# Editing a minibinder against UPF0235 protein F4X72_07225

The target is UPF0235 protein F4X72_07225 from a Dehalococcoidia bacterium, possibly just one domain of it. The site spans several strands and their neighbouring loops, mixing hydrophobic side chains with many basic ones.

Target sequence: MPTATIEILVQPKASRDRVVTQGGAIKVYVTAVPEKGRANKAVVEVVVRRLGVPKGTVSIVSGERSRMKLLAIEGLSEVEVRRRLGE

The starting binder is helical and 93 residues long: SYYAAQHPKLQRQFDRLVAKLEAAGADEETMDAIREAAEYLARVGETGSERLYYTFKFMMAPLRNDLRILRTGEPLTEEQEKEEEAADEALDQ

A model of the two together, with the target as the first chain:
């Protein structure tokens, strides 16, 4: 059972939600402010939506208080996660 | 490597942005993000990693956004983000 681990950079307070990839780097934009876990919740929701996976399969495993976060995604390989996010 | 060779330019861009953020009164969360970006910038210079190079460049954009919000109360649009990055690039060409 694969669990992918990916590093993402979060841009909070953005004008709209979106995902951008380049050169293996991943950035997730969220409109939410960083305070009180709001940006964290929005990031998980954006990634869940882009991957088409069940909500509970995506979690922040490092960087709860940082713009640079490590996410775990259950049920997909890292290659498949990167493929879906780059679409 | 090509990406490691970009380090002096990236350092100048970063230092200019940090100075503006400090002058504008960046908060603790933004200062933590600055410190984190500095660590990634050092790793670009040490490793020449393409992924770290683009990750660092991605870290610059929210810092520019922080500065815009501090100065105007409004975030950058997507087009304004591109304009800001291009302006930094032009300064170091």
């Amino acid at each position: 059972m694969p669990t992918a681990t990916i590093e993402i950079l979060v841009q909070p307070k953005a004008s709209r939600d979106r995902v951008v990839t380049q050169g293996g780097a991943i950035k997730v934009y969220v409109t939410a402010v960083p305070e009180k876990g709001r940006a964290n919740k929005a990031v998980v929701e954006v990634v869940v939506r882009r991957l088409g996976v069940p909500k509970g399969t995506v979690s922040i495993v490092s960087g709860e208080r940082s713009r640079m976060k490590l996410l775990a995604i259950e049920g997909l390989s890292e290659v498949e996660v990167r493929r879906r996010l780059g679409e | 490597s090509y990406y490691a060779a970009q380090h002096p330019k990236l350092q100048r861009q970063f230092d200019r942005l940090v100075a503006k953020l400090e002058a504008a009164g960046a908060d603790e969360e933004t200062m933590d993000a600055i410190r984190e970006a500095a660590e990634y910038l050092a790793r670009v210079g040490e490793t020449g990693s393409e992924r770290l190079y683009y990750t660092f460049k991605f870290m610059m954009a929210p810092l520019r956004n922080d500065l815009r919000i501090l100065r105007t109360g409004e975030p950058l649009t997507e087009e304004q983000e591109k304009e800001e990055e291009a302006a930094d690039e032009a300064l170091d060409q």

All structures and binding effects here are computed, not measured. Each trial edits the running best, and its edits carry forward only where stated. Target residues are labelled as such; all others are the binder's.

## Trial 1: A33F + L76A

A33, in helix 2, rests against target R67, while loop residue L76 grazes target S15. The pair is predicted to be neutral. F33 additionally reaches target L9, and A76 still brushes target S15, so the extra hydrophobic contact brings no evident net gain.

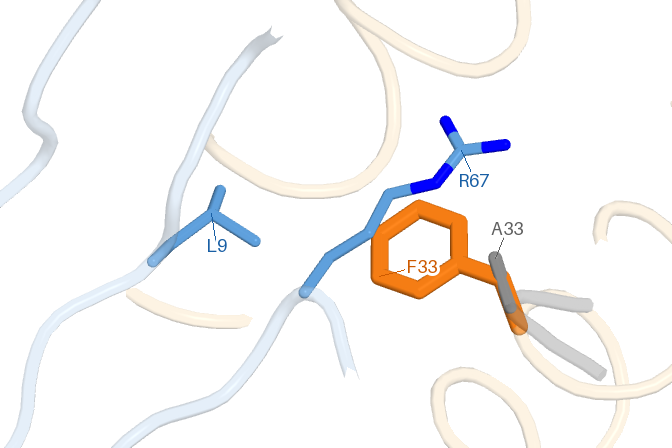
A33F beside target L9 and R67, with the old side chain gray, the new one orange and target residues blue. Dashes in these pictures mark polar contacts in a single prediction; some don't hold up in repeat predictions, and the text doesn't count them.

## Trial 2: R51P + L63N + N65G

In helix 3, R51 forms a salt bridge with target E7 and touches target G24, L63 skims target R67, and N65 hydrogen-bonds to the backbone of target K13. This variant is expected to be a far weaker binder, and it cannot be placed reliably on the target. Proline and glycine may destabilize the helix, as may a polar residue at 63, but their effects are not separated.

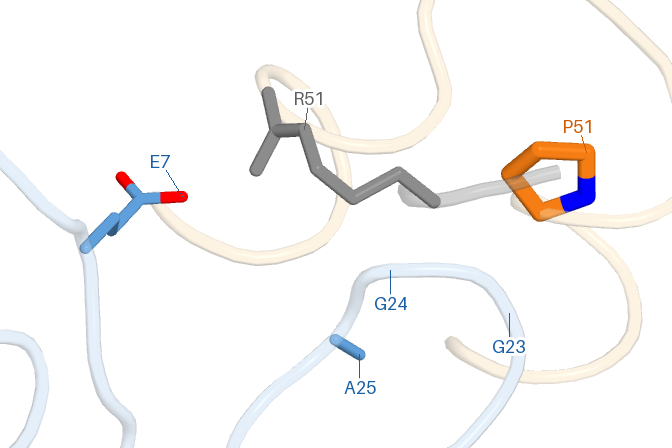
R51P laid onto the earlier design's pose, near target E7, G23, G24 and A25.

## Trial 3: Y40W

Y40, in helix 2, lies against target E7 and M68 and hydrogen-bonds to the former. The edit is predicted to be beneficial and joins the running best. W40 keeps both neighbours, although the hydrogen bond and R51's salt bridge disappear. The larger ring probably covers this patch better, and P75 also gains contact with target A14 and S15.

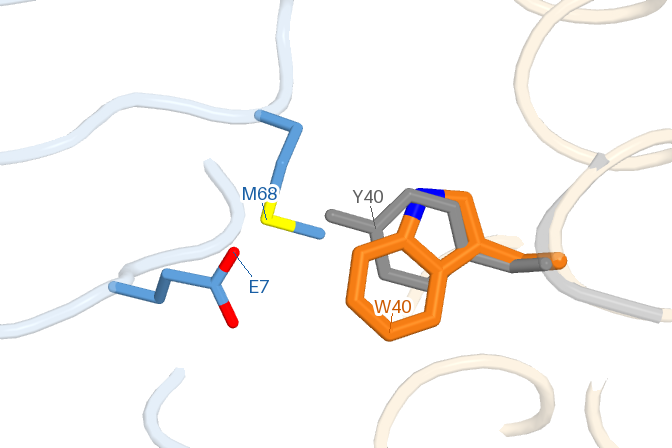
Y40W with target E7 and M68.

## Trial 4: A19P + E39A + P62A

A19 (helix 1) and E39 (helix 2) have no lasting target contact, whereas P62 (helix 3) meets target L9 and Q11. A stronger binder is expected, and all three edits carry forward. A62 touches only target Q11, and R51 regains its salt bridge. Removing a proline from the main binding helix is a plausible cause, though no edit is tested alone.

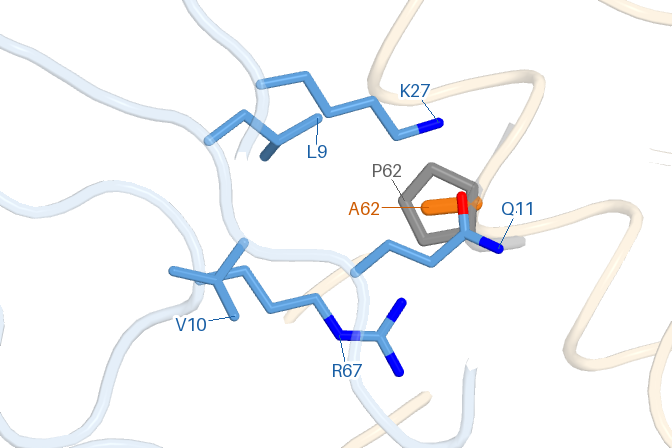
P62A among target L9, V10, Q11, K27 and R67.

## Trial 5: L63D

L63 makes only glancing contact with target R67. Aspartate here is predicted to be deleterious. D63 forms no salt bridge with that arginine, and R51 loses a backbone hydrogen bond to target G23. The contacts explain little; leucine may be supporting the binder's own fold.

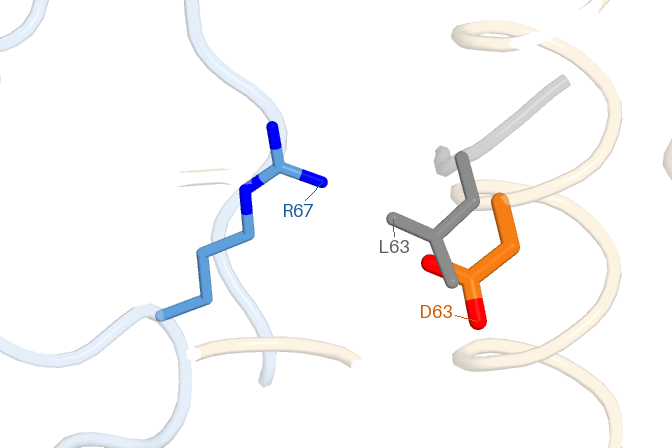
L63D near target R67.

## Trial 6: R51M + F58D

R51 engages target E7, G23 and G24. F58, midway along helix 3, nestles against target V20, A25, I26 and K27. The prediction is strongly deleterious, with no dependable bound arrangement. Putting a carboxylate on a largely nonpolar patch is the likely problem, although removing R51's charge may contribute.

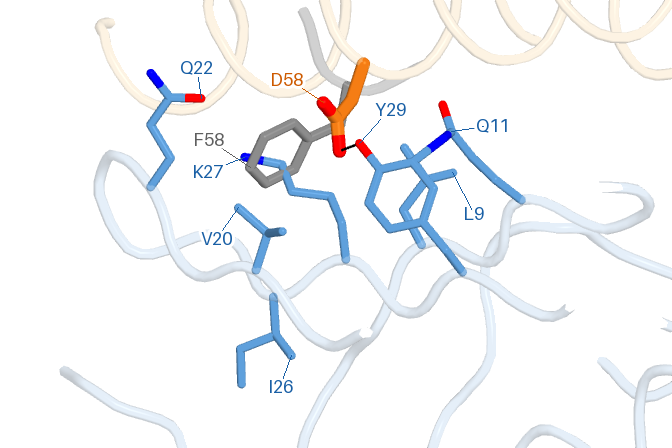
F58D with target L9, V20, I26, K27 and nearby residues.

## Trial 7: E50Q

E50, early in helix 3, sits against target G23. The swap is predicted to be neutral. Q50 makes the same contact, which suggests that the negative charge matters little beside this glycine.

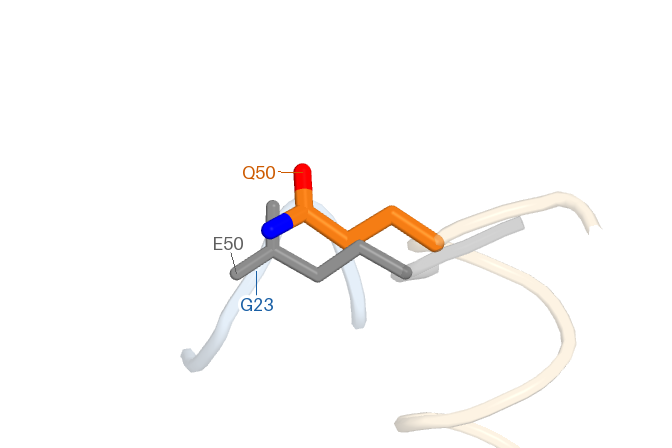
E50Q next to target G23.

## Trial 8: F58Y + A62K

F58 covers the patch around target V20, and A62 touches target Q11. The result is expected to be a much weaker binder. Y58 loses target V20, while K62 presses against the similarly charged target R67. Either a poorly accommodated hydroxyl or charge repulsion could be responsible.

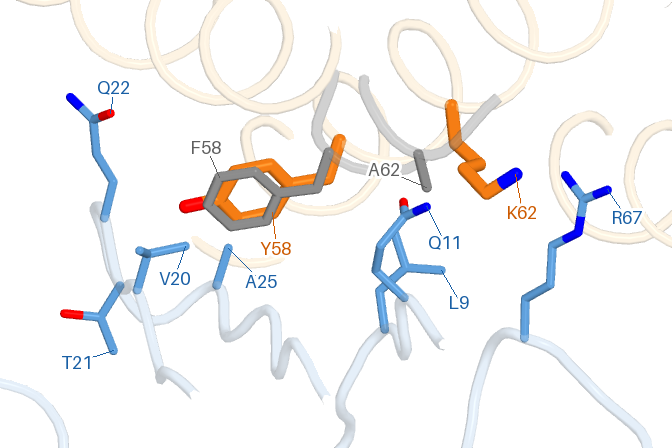
F58Y + A62K with target residues including L9, Q11, V20, A25 and R67.

## Trial 9: E29D + F58L + P75N

E29, in helix 2, touches target P34 and pairs with target R67. F58 occupies its strand patch, and loop residue P75 grazes target K13. Together the edits are predicted to be strongly deleterious. D29 preserves its contacts and N75 adds hydrogen bonds to the backbone of target A14 and T31, but L58 retains only target A25. Lost aromatic packing probably outweighs the new bonds.

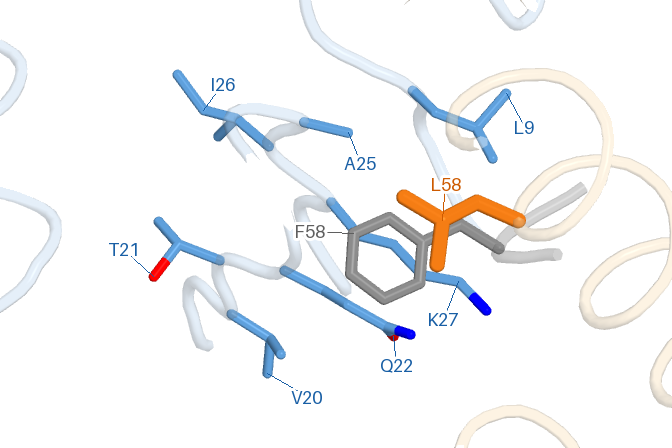
F58L against target L9, V20 to Q22 and A25 to K27.

## Trial 10: E29R + R51P + N65H

E29 and R51 form salt bridges with target R67 and E7, respectively, and N65 contacts target Q11 and K13. Predicted binding is essentially unchanged. Both bridges vanish, but R29 still touches target P34, P51 touches target G24, and H65 keeps the hydrogen bond to the backbone of target K13. The bridges thus look dispensable, and proline this early in the helix is unlikely to explain trial 2 alone.

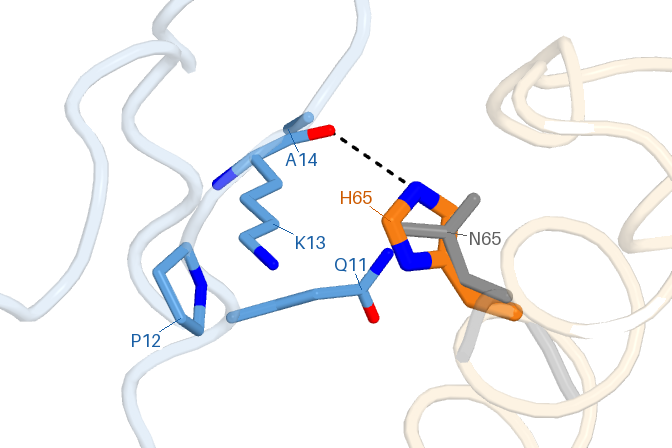
N65H beside target Q11, P12, K13 and A14.

## Trial 11: F58V

F58, which spans target V20, A25, I26 and K27, now changes alone. A far weaker binder is expected. V58 touches target L9, A25 and K27 but misses target V20 and I26, and the start of helix 3 loses contact with target G23 and G24. Valine seems too short to replace the ring, and its branching also suits helices poorly.

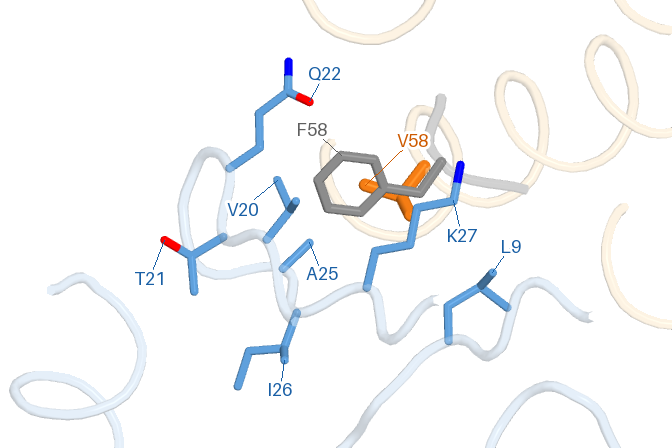
F58V facing target L9, V20 to Q22 and A25 to K27.

## Trial 12: R51Q + E89Q

R51 bridges to target E7 and contacts target G23 and G24; E89, in helix 4, has no steady partner. The combination is predicted to be neutral. Q51 keeps only target G24, and Q89 brushes target Q22. Again the salt bridge appears to add little, perhaps because water competes for both charges.

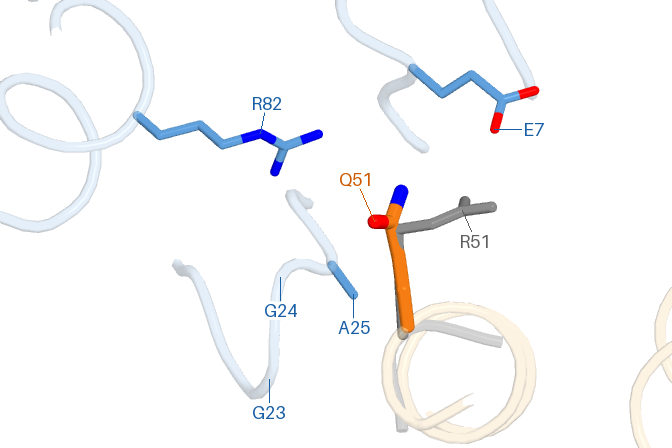
R51Q with target E7, G23, G24, A25 and R82.

## Trial 13: S1N + E36Q

S1 makes no persistent target contact. E36, in helix 2, leans on target M68 and hydrogen-bonds to its backbone and to target S66. These edits are predicted to be beneficial, and both enter the running best. N1 remains unengaged, while Q36 keeps the packing and the bond to target S66. No new contact explains the gain, but an amide may be cheaper to bury partly than a carboxylate.

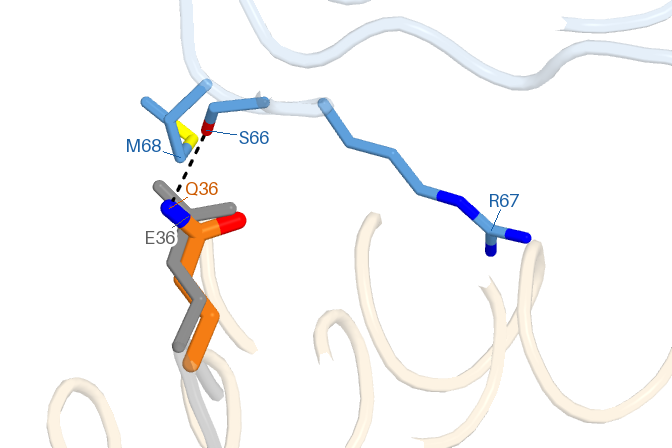
E36Q alongside target S66, R67 and M68.

## Trial 14: Q36E

Q36, which contacts target S66 and M68, reverts while N1 stays. The reversal is predicted to be deleterious. E36 holds the same partners, though distant E81 loses its bonds to target K27 and Y29. This isolates a preference for glutamine and suggests that E36Q drives the preceding gain.

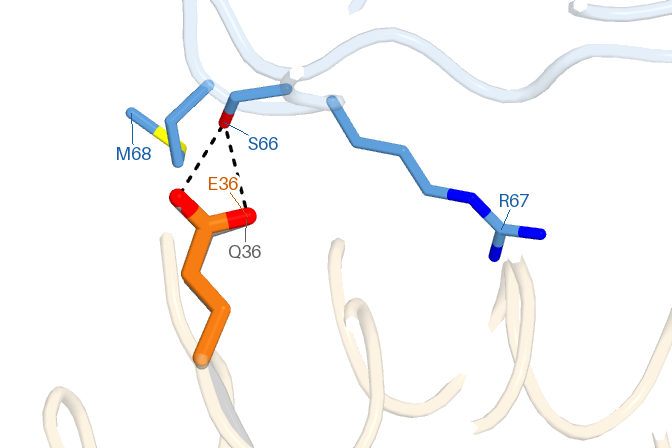
Q36E alongside target S66, R67 and M68.

## Trial 15: R51E + P75L + E78N

R51 pairs with target E7, P75 lies against target A14 and S15, and E78, in helix 4, bridges to target R16 and R18. The variant is expected to be a weaker binder. E51 puts a negative charge beside target E7, L75 loses target A14, and N78 offers just a hydrogen bond to target R18. Repulsion may cost more than simply removing R51's bridge, but any of these edits could contribute.

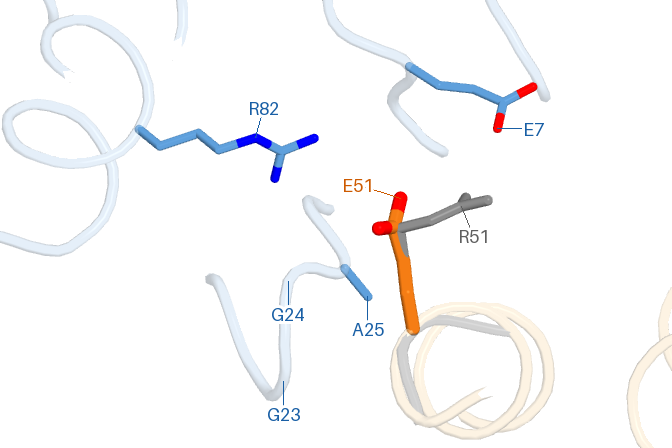
R51E near target E7, G23, G24, A25 and R82.

## Trial 16: Q36E + W40Y + E78P

Q36 contacts target S66 and M68, W40 covers target E7 and M68, and E78 pairs with target R16 and R18. The net effect is predicted to be neutral. E36 keeps its partners, Y40 retains only target M68, and P78 touches target R18 without salt bridges. Since two favorable edits are undone, either E78P compensates or the effects are not additive; the contacts do not settle it.

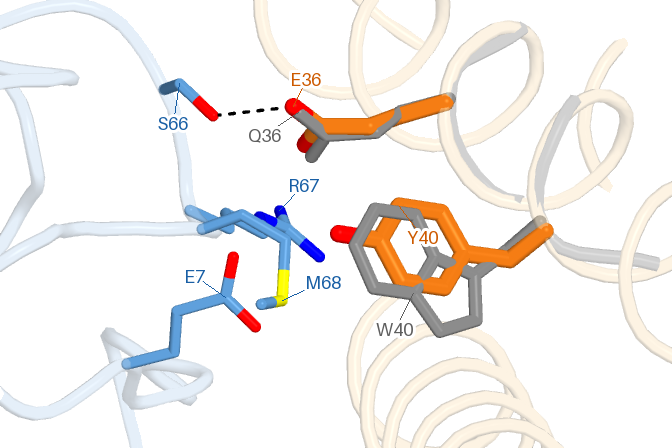
Q36E + W40Y with target E7, S66, R67 and M68.

## Trial 17: E50D + F58M + E81P

E50 touches target G23, F58 fills its patch, and E81, in helix 4, bonds to target R18, K27 and Y29. Predicted binding falls sharply. D50 hardly reaches its glycine neighbour, M58 loses target L9, V20 and I26, and P81 has no stable contact. Reduced packing and lost polar bonds probably both hurt, and proline may distort helix 4.

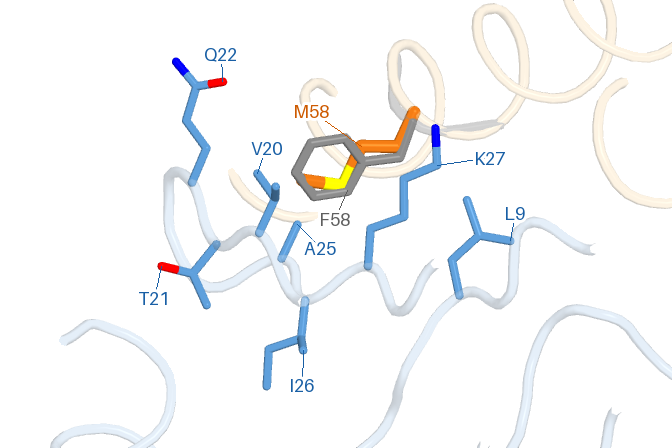
F58M against target L9, V20 to Q22 and A25 to K27.

## Trial 18: A62D

A62 sits against target Q11, one helical turn from F58. This edit is predicted to be strongly deleterious. D62 gains a salt bridge to target K27, yet E29, R51 and N65 each lose packing. A larger, charged group here probably shifts the binder or sheds water at a cost the bridge cannot repay.

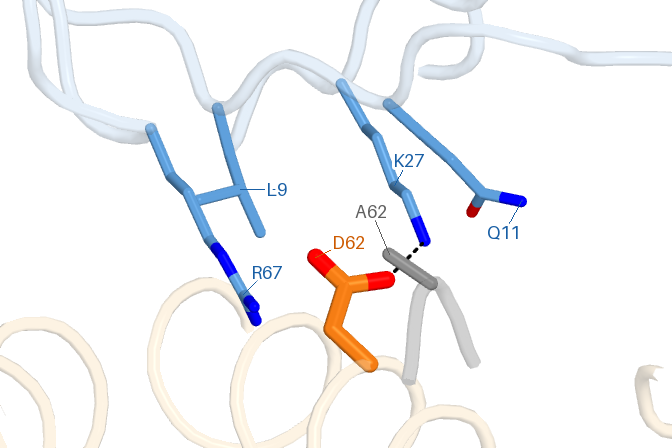
A62D among target L9, Q11, K27 and R67.

## Trial 19: E50L

E50 rests on target G23. Leucine is predicted to be neutral and makes the same contact. As with glutamine, the likely explanation is that this peripheral position asks little of its side chain.

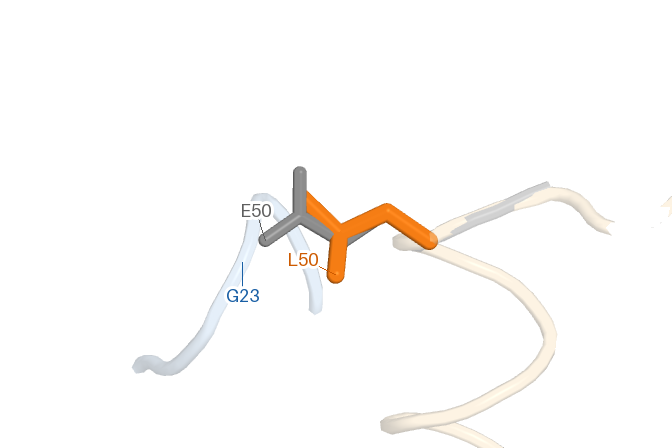
E50L next to target G23.

## The final design and what the target wants

The overall best comes from trial 13 and carries S1N + A19P + E36Q + E39A + Y40W + P62A. It is expected to be a far stronger binder than the start, and its interface is modelled with confidence.

Final sequence: NYYAAQHPKLQRQFDRLVPKLEAAGADEETMDAIRQAAAWLARVGETGSERLYYTFKFMMAALRNDLRILRTGEPLTEEQEKEEEAADEALDQ

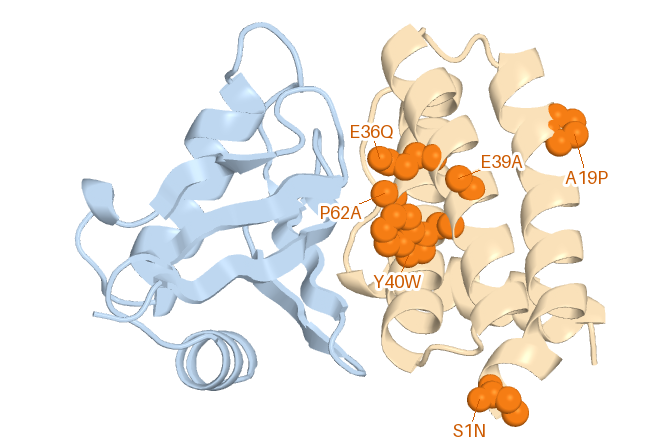
The final complex, with the target pale blue, the binder pale orange and side chains that differ from the start as orange spheres.

Above all, the predictions favor phenylalanine at 58, against target L9, V20, A25, I26 and K27. Every variant replacing it fares far worse, though only valine is tested alone. Nearby, they favor a small, uncharged alanine at 62, facing target Q11, and leucine over aspartate at 63. On helix 2, they prefer tryptophan at 40 and glutamine at 36, both beside target M68.

Around this core, D66, E78 and E81 pair with the target's basic residues, and N65 bonds to the backbone of target K13, though their individual worth is not isolated. Position 50 accepts glutamine or leucine, and the salt bridges from 29, 51 and 78 can each be absent in combinations predicted to be neutral.

The predictions argue against shrinking the side chain at 58, putting charge at 62 or aspartate at 63 and, less certainly, placing an acid beside target E7. New hydrogen bonds or salt bridges do not rescue the variants that disturb the central packing.